# Nanobody mutations at the Tai4 interface

The target is Tai4, a type VI secretion system amidase immunity protein from Enterobacterales.

Target sequence: MKIRLLILMLLITSQSWGRQQTPREQAKQMAEAACLFQYEVINSRFTLGFPEEKAIQTSTIILTNYLEKNKKIAGDKFLSSIQRNIISQLRELEVNKEAVQQLKSPPLDFKDKFLSSCNGMKTEQLEAMHVFD

Starting nanobody: EVQLVESGGGVVQPGRSLRLSCAASGFKFSHYALHWVRQAPGKGLEWIGNIHPFFEPIYNPSLKSLVTISRDDSTNTLYLQMNSLRAEDTAIYYCARSFFFRSRFDYWGKGTLVTVSS

In silico complex, binder last:
Amino acid sequence: MKIRLLILMLLITSQSWGRQQTPREQAKQMAEAACLFQYEVINSRFTLGFPEEKAIQTSTIILTNYLEKNKKIAGDKFLSSIQRNIISQLRELEVNKEAVQQLKSPPLDFKDKFLSSCNGMKTEQLEAMHVFD
Amino acid sequence: EVQLVESGGGVVQPGRSLRLSCAASGFKFSHYALHWVRQAPGKGLEWIGNIHPFFEPIYNPSLKSLVTISRDDSTNTLYLQMNSLRAEDTAIYYCARSFFFRSRFDYWGKGTLVTVSS
Repeated sequence: MKIRLLILMLLITSQSWGRQQTPREQAKQMAEAACLFQYEVINSRFTLGFPEEKAIQTSTIILTNYLEKNKKIAGDKFLSSIQRNIISQLRELEVNKEAVQQLKSPPLDFKDKFLSSCNGMKTEQLEAMHVFD
Repeated sequence: EVQLVESGGGVVQPGRSLRLSCAASGFKFSHYALHWVRQAPGKGLEWIGNIHPFFEPIYNPSLKSLVTISRDDSTNTLYLQMNSLRAEDTAIYYCARSFFFRSRFDYWGKGTLVTVSS
């Protein structure tokens, strides 16, 4: 049930915001939102120890606040794809006991390193797909 | 273009140590997970371990005491240190790239052969 609520909240935040931004700037900010959501789910689930459903729920609230504060646009299809991909990655991560053990007491710079690496990777993938050509 | 080039293989005696290298180019090293995988003659693929930019290396539990994975960001190079080599460690050793937390690889090297033999 909570996945339907998550999809609905992402649909609500898909309204047109930030019309002064270029398509590249919009894509970068959407990648930042996706990376923030992934970090928050990982942190809630594995560092803070919440059940999966609650970790997704609380992370969705954080994502919604981030999008509203930054007046970002996100299309429904793109947001649904990000959510499915992140949940799939979370479940692959869950079966890796050594990775989960590290997340229980992560390095102090884990958040900054994860977000920097995730943002860089997503931007690199978007450019390789020639979406800005 | 993305390239992964393994080196350091060869014939070594049992009980010795060997360090393999994987030179990566065409992508930012810190944007992906990097893996070591091996294939013994006539056998399936065996995952050795990986490294992410934000974790300590993660190993196949059956190999954890025998191997060490490290990386050097200044040279874009991934390393596999293998100790106390045995004949069953004879294999082609590959480095591979994946997105974070995934076990599906999008790029592979051509491999480097390690033969453990008297």

All structures here are predicted, and each outcome reflects a computed score untested by experiment. Numbering runs sequentially along each chain and follows no antibody scheme.

The starting design rests on a mostly helical surface. CDR1 lies along the target from S117 to Q125, while CDR2 covers target E98, A99, Q102, L103, F110 and F114. CDR3 sets consecutive phenylalanines against the helices and pairs its R102 with target E92. This design is the first lead, and each round mutates the current lead.

## CDR2 and its CDR1 neighbours

Round 1 changes F to N at position 55 and I to N at position 58. Binder F55 lies against target Q102, L103 and F110, and I58 against target E98 and A99. The result is far inferior by the score. No reliable pose emerges. Small polar amides probably suit this partly hydrophobic patch poorly, though the two effects cannot be separated.

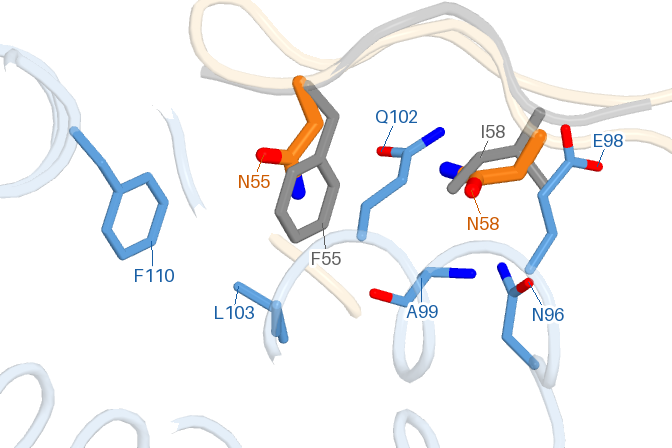
F to N at 55 and I to N at 58, with old side chains gray, new ones orange, and target residues including E98, A99, L103 and F110 blue. These views use one predicted model apiece and draw its polar contacts as dashes; the text counts only contacts that most of the models share.

Round 2 combines F to S at position 27 with I to M at position 58. Binder F27 only grazes target E124, and I58 covers target E98 and A99. By the score, the pair is superior and becomes the current lead. S27 hydrogen-bonds to target E124, and M58 keeps the same partners. Binder P53 now meets target S117, while binder K64 loses its salt bridge to target E98. The new hydrogen bond may help, but either mutation could be responsible.

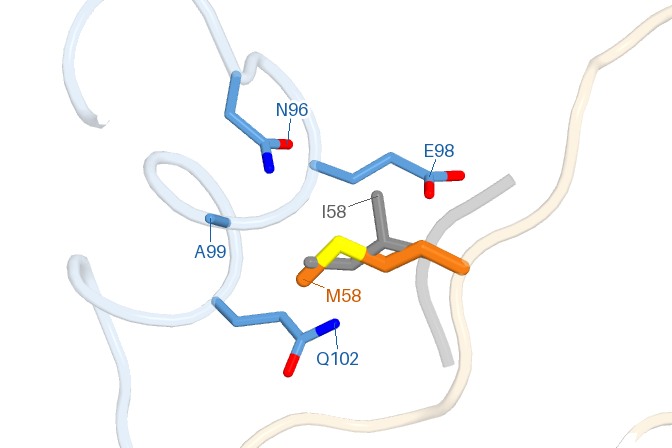
I to M at 58, beside target E98, A99 and Q102.

Round 3 changes F to I at position 54, where the ring sits against target F110, K113 and F114. The variant is inferior by the score. Isoleucine reaches the same residues, but CDR1 loses contacts, including the backbone hydrogen bond from binder S30 to target S117. A branched side chain may fit the aromatic surface less closely than a flat ring.

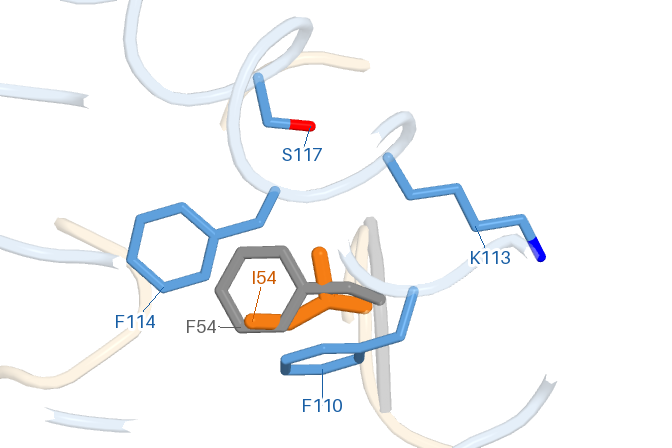
F to I at 54, with target F110, K113, F114 and S117.

Round 4 changes E to H at position 56. The glutamate leans on target Q102 and hydrogen-bonds to it through the backbone. Histidine proves superior by the score and is carried forward. The backbone bond persists, and binder R102 gains a hydrogen bond to the backbone of target S88. The local contacts do not explain the gain.

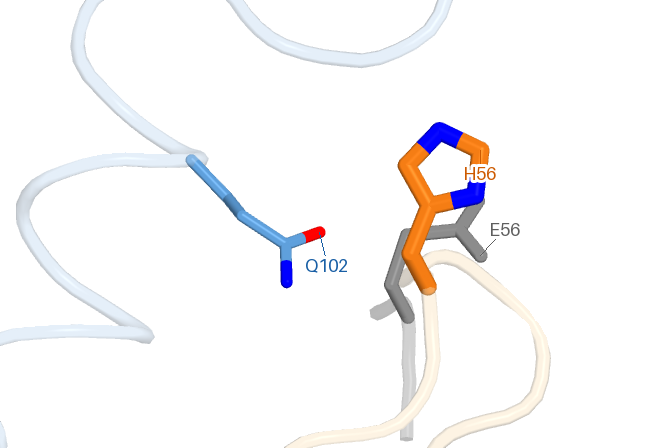
E to H at 56, next to target Q102.

Round 5 pairs S to H at position 30 with F to W at position 54. The S30 backbone bonds to target S117, and F54 rests on target F110, K113 and F114. The score marks this design as far inferior. It cannot be placed on the target with confidence. Both replacements are bulkier, so crowding at either site is plausible.

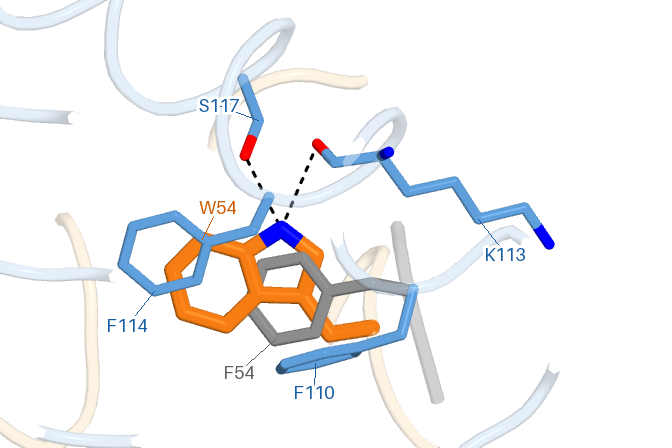
F to W at 54, with target F110, K113, F114 and S117.

Round 6 changes F to V at position 54, replacing the same ring on target F110, K113 and F114. Valine is far inferior by the score. It keeps those partners, but binder F55 leaves target F110, and binder S30 and Y32 lose hydrogen bonds to target S117 and Q125. Valine is smaller than isoleucine and fares worse, suggesting that this site needs filling.

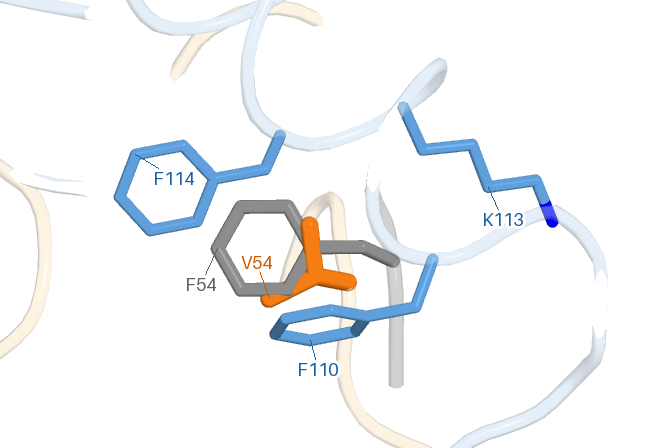
F to V at 54, facing target F110, K113 and F114.

## The helices around target S117 and Q89

Round 7 changes H to T at position 31 and H to F at position 56. Binder H31 covers target G120 and M121, and the H56 backbone bonds to target Q102. Together they come out far inferior by the score. T31 touches target S117 and G120 and bonds to S117 through its backbone, but misses M121. F56 keeps its backbone bond and lies against target Q102 and P107. Hydrogen bonds lost from binder S30, Y32 and R102 may outweigh the additions.

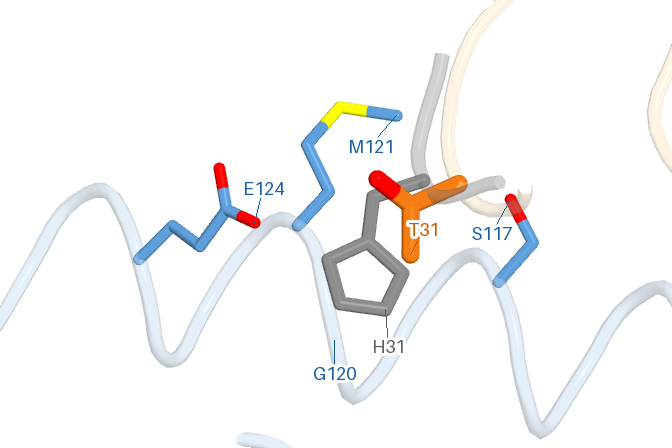
H to T at 31, near target S117, G120, M121 and E124.

Round 8 changes F to G at position 54 and F to A at position 100. The first ring contacts target F110, K113 and F114, and the second target S117 and C118. By the score, the variant is far inferior. G54 merely brushes the target, while A100 keeps the backbone bond to target Q89 and now touches target F114. Lost hydrophobic bulk is the likely cause, with each position's share unknown.

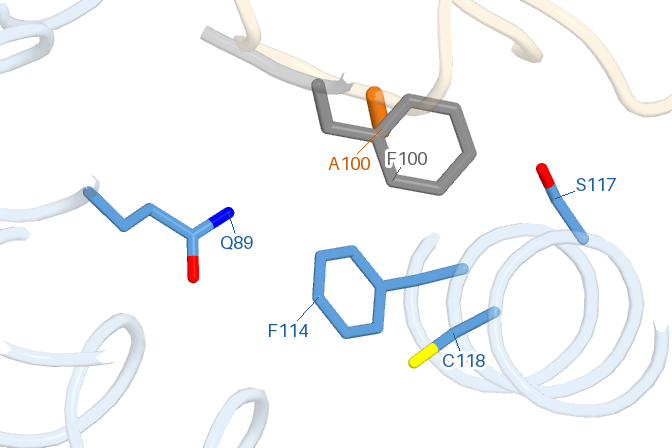
F to A at 100, with target Q89, F114, S117 and C118.

Round 9 combines H to Y at position 31 with R to H at position 102. Binder H31 rests on target G120 and M121. R102 hydrogen-bonds to target N85 and S88, lies along Q89 and forms a salt bridge with E92. The score is about level, and the current lead stays. Y31 extends its packing to target E124, whereas H102 makes only a hydrogen bond to target E92. A gain may offset a loss, or both mutations may be nearly neutral.

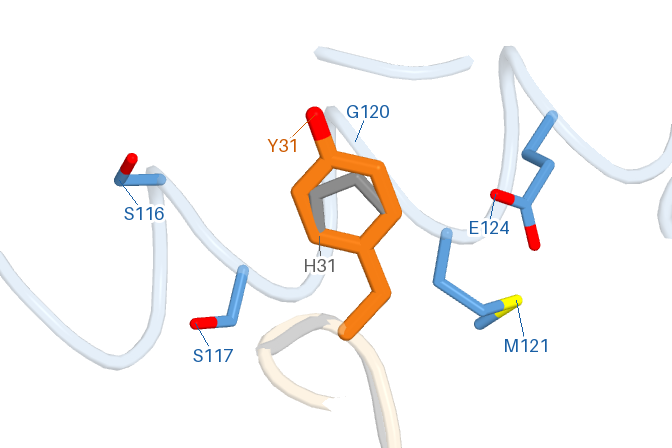
H to Y at 31, near target G120, M121 and E124.

Round 10 changes R to Y at position 102 alone, replacing the link to target N85, S88, Q89 and E92. This is inferior by the score. Tyrosine rests against target Q89 and E92 without hydrogen bonds or a salt bridge. A polar link to E92, which arginine and histidine both supply, appears useful.

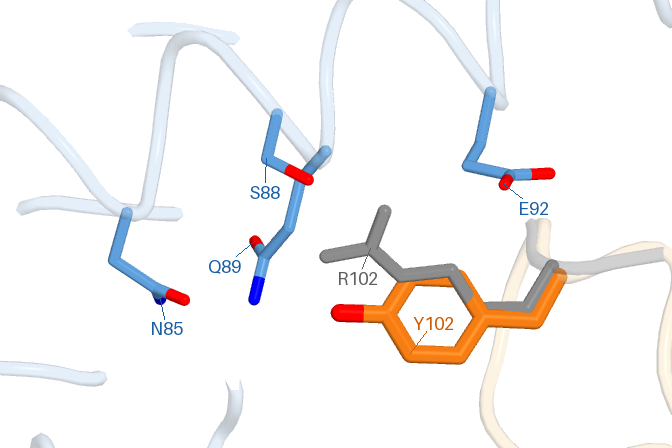
R to Y at 102, along target N85, S88, Q89 and E92.

## The target's A99 patch and E124 edge

Round 11 changes F to Y at position 55, where the ring nestles among target A99, Q102, L103 and F110. Tyrosine turns out far inferior by the score. Of those partners, only Q102 remains. The added hydroxyl is probably too polar or too bulky for this patch.

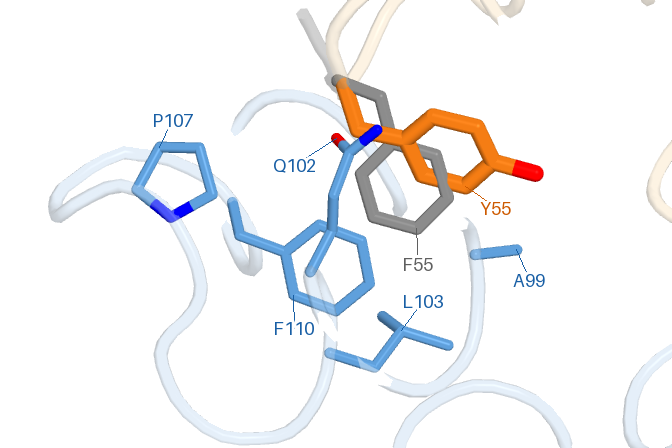
F to Y at 55, with target A99, Q102, L103 and F110.

Round 12 changes S to Y at position 27 and R to L at position 97. Binder S27 hydrogen-bonds to target E124, and R97 skims target E124 and Q125. The score places the pair as far inferior. Neither new residue holds a steady target contact, and binder Y32 and R102 lose hydrogen bonds. Removing a hydrogen bond and a positive charge beside acidic target E124 may be costly.

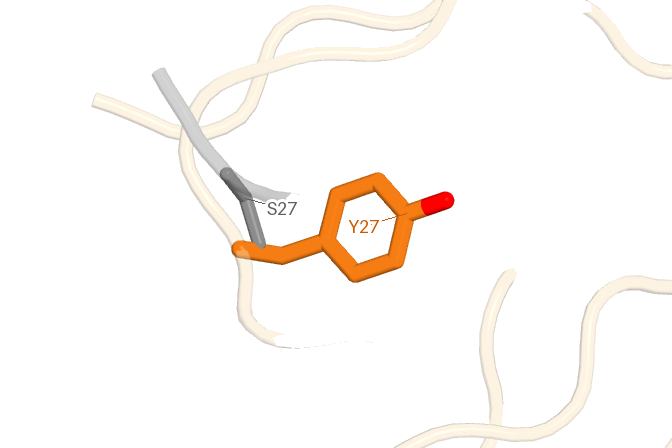
S to Y at 27, with the old binder laid onto the new pose and no target residue close enough to draw.

Round 13 changes Y to F at position 32. The tyrosine lies on target M121 and E124 and hydrogen-bonds to E124 and Q125. By the score, phenylalanine is far inferior. The packing survives but the hydrogen bonds vanish, so the hydroxyl seems important. A new salt bridge from binder R97 to target E124 does not compensate.

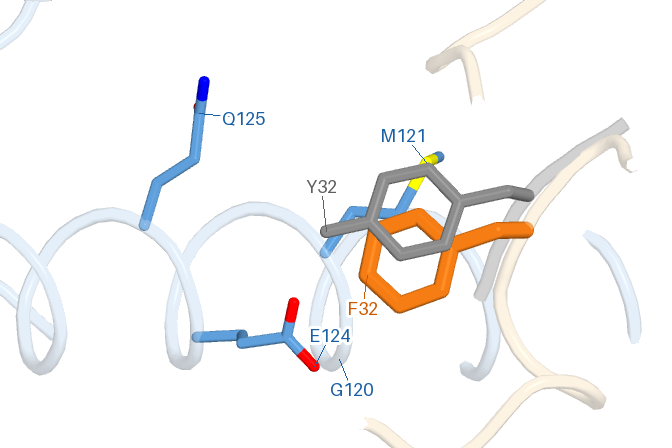
Y to F at 32, beside target M121, E124 and Q125.

Round 14 changes F to M at position 55, the ring among target A99, Q102, L103 and F110. Methionine is superior by the score and joins the current lead. It keeps all those partners. Target E124 gains a hydrogen bond from binder H31 and a salt bridge from binder R97, and the binder's Y59 backbone bonds to target E98. A flexible nonpolar chain may fill the patch while letting the loops settle.

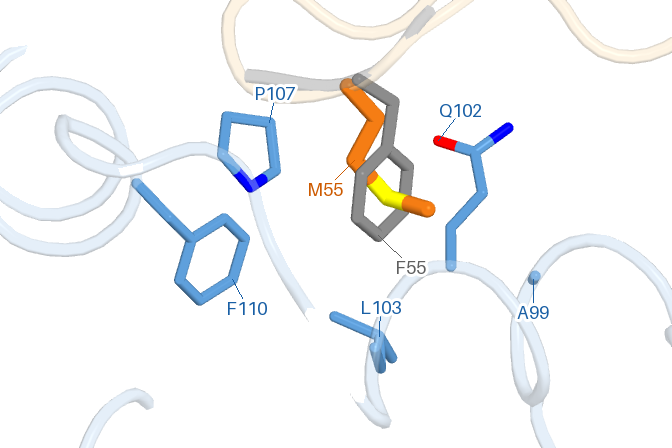
F to M at 55, with target A99, Q102, L103 and F110.

Round 15 changes M to N at position 58, which covers target E98 and A99. The mutation is far inferior by the score. Asparagine retains that contact and adds hydrogen bonds to target Q102 and the A99 backbone, yet binder S30 and H31 lose theirs. Satisfying the amide may shift the nanobody at CDR1's expense.

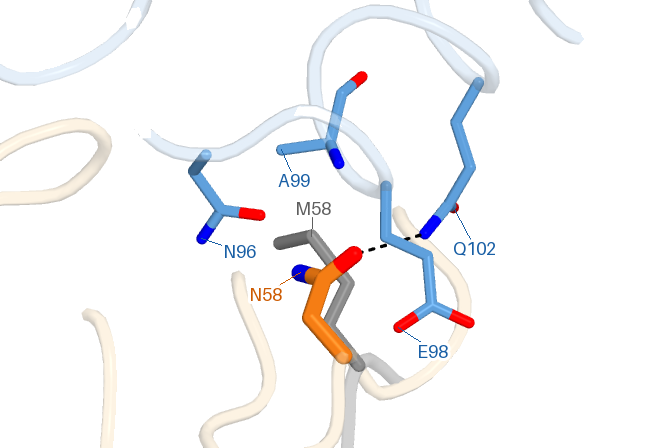
M to N at 58, beside target E98, A99 and Q102.

## The whole interface

The best design comes from round 14 and is far superior to the start by the score, with a confidently predicted interface. It carries F to S at position 27, F to M at 55, E to H at 56 and I to M at 58.

Final nanobody: EVQLVESGGGVVQPGRSLRLSCAASGSKFSHYALHWVRQAPGKGLEWIGNIHPFMHPMYNPSLKSLVTISRDDSTNTLYLQMNSLRAEDTAIYYCARSFFFRSRFDYWGKGTLVTVSS

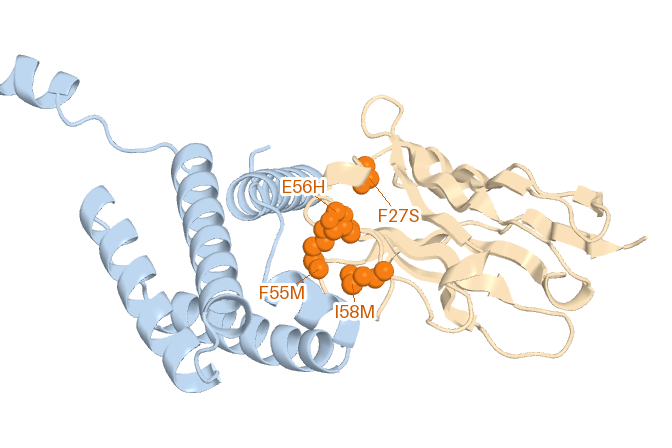
The final complex, with Tai4 pale blue, the nanobody pale orange and side chains that differ from the start as orange spheres.

The predictions favor a nonpolar CDR2 surface on the binder: phenylalanine at 54 against target F110 and F114, methionine at 55 against target L103, and a hydrophobic chain at 58 over target A99. Histidine is preferred to glutamate at 56. Binder F99 to F101 supply further packing, although none is tested alone.

Around that surface, the predictions favor polar partners. Binder Y32 offers its hydroxyl to target E124 and Q125, accompanied by binder S27, H31 and R97, while binder R102 links to target N85, S88 and E92. They disfavor shrinking 54, tyrosine at 55, asparagine at 58 and removing the hydroxyl at 32. New local contacts deserve caution whenever CDR1's hydrogen bonds are lost alongside them.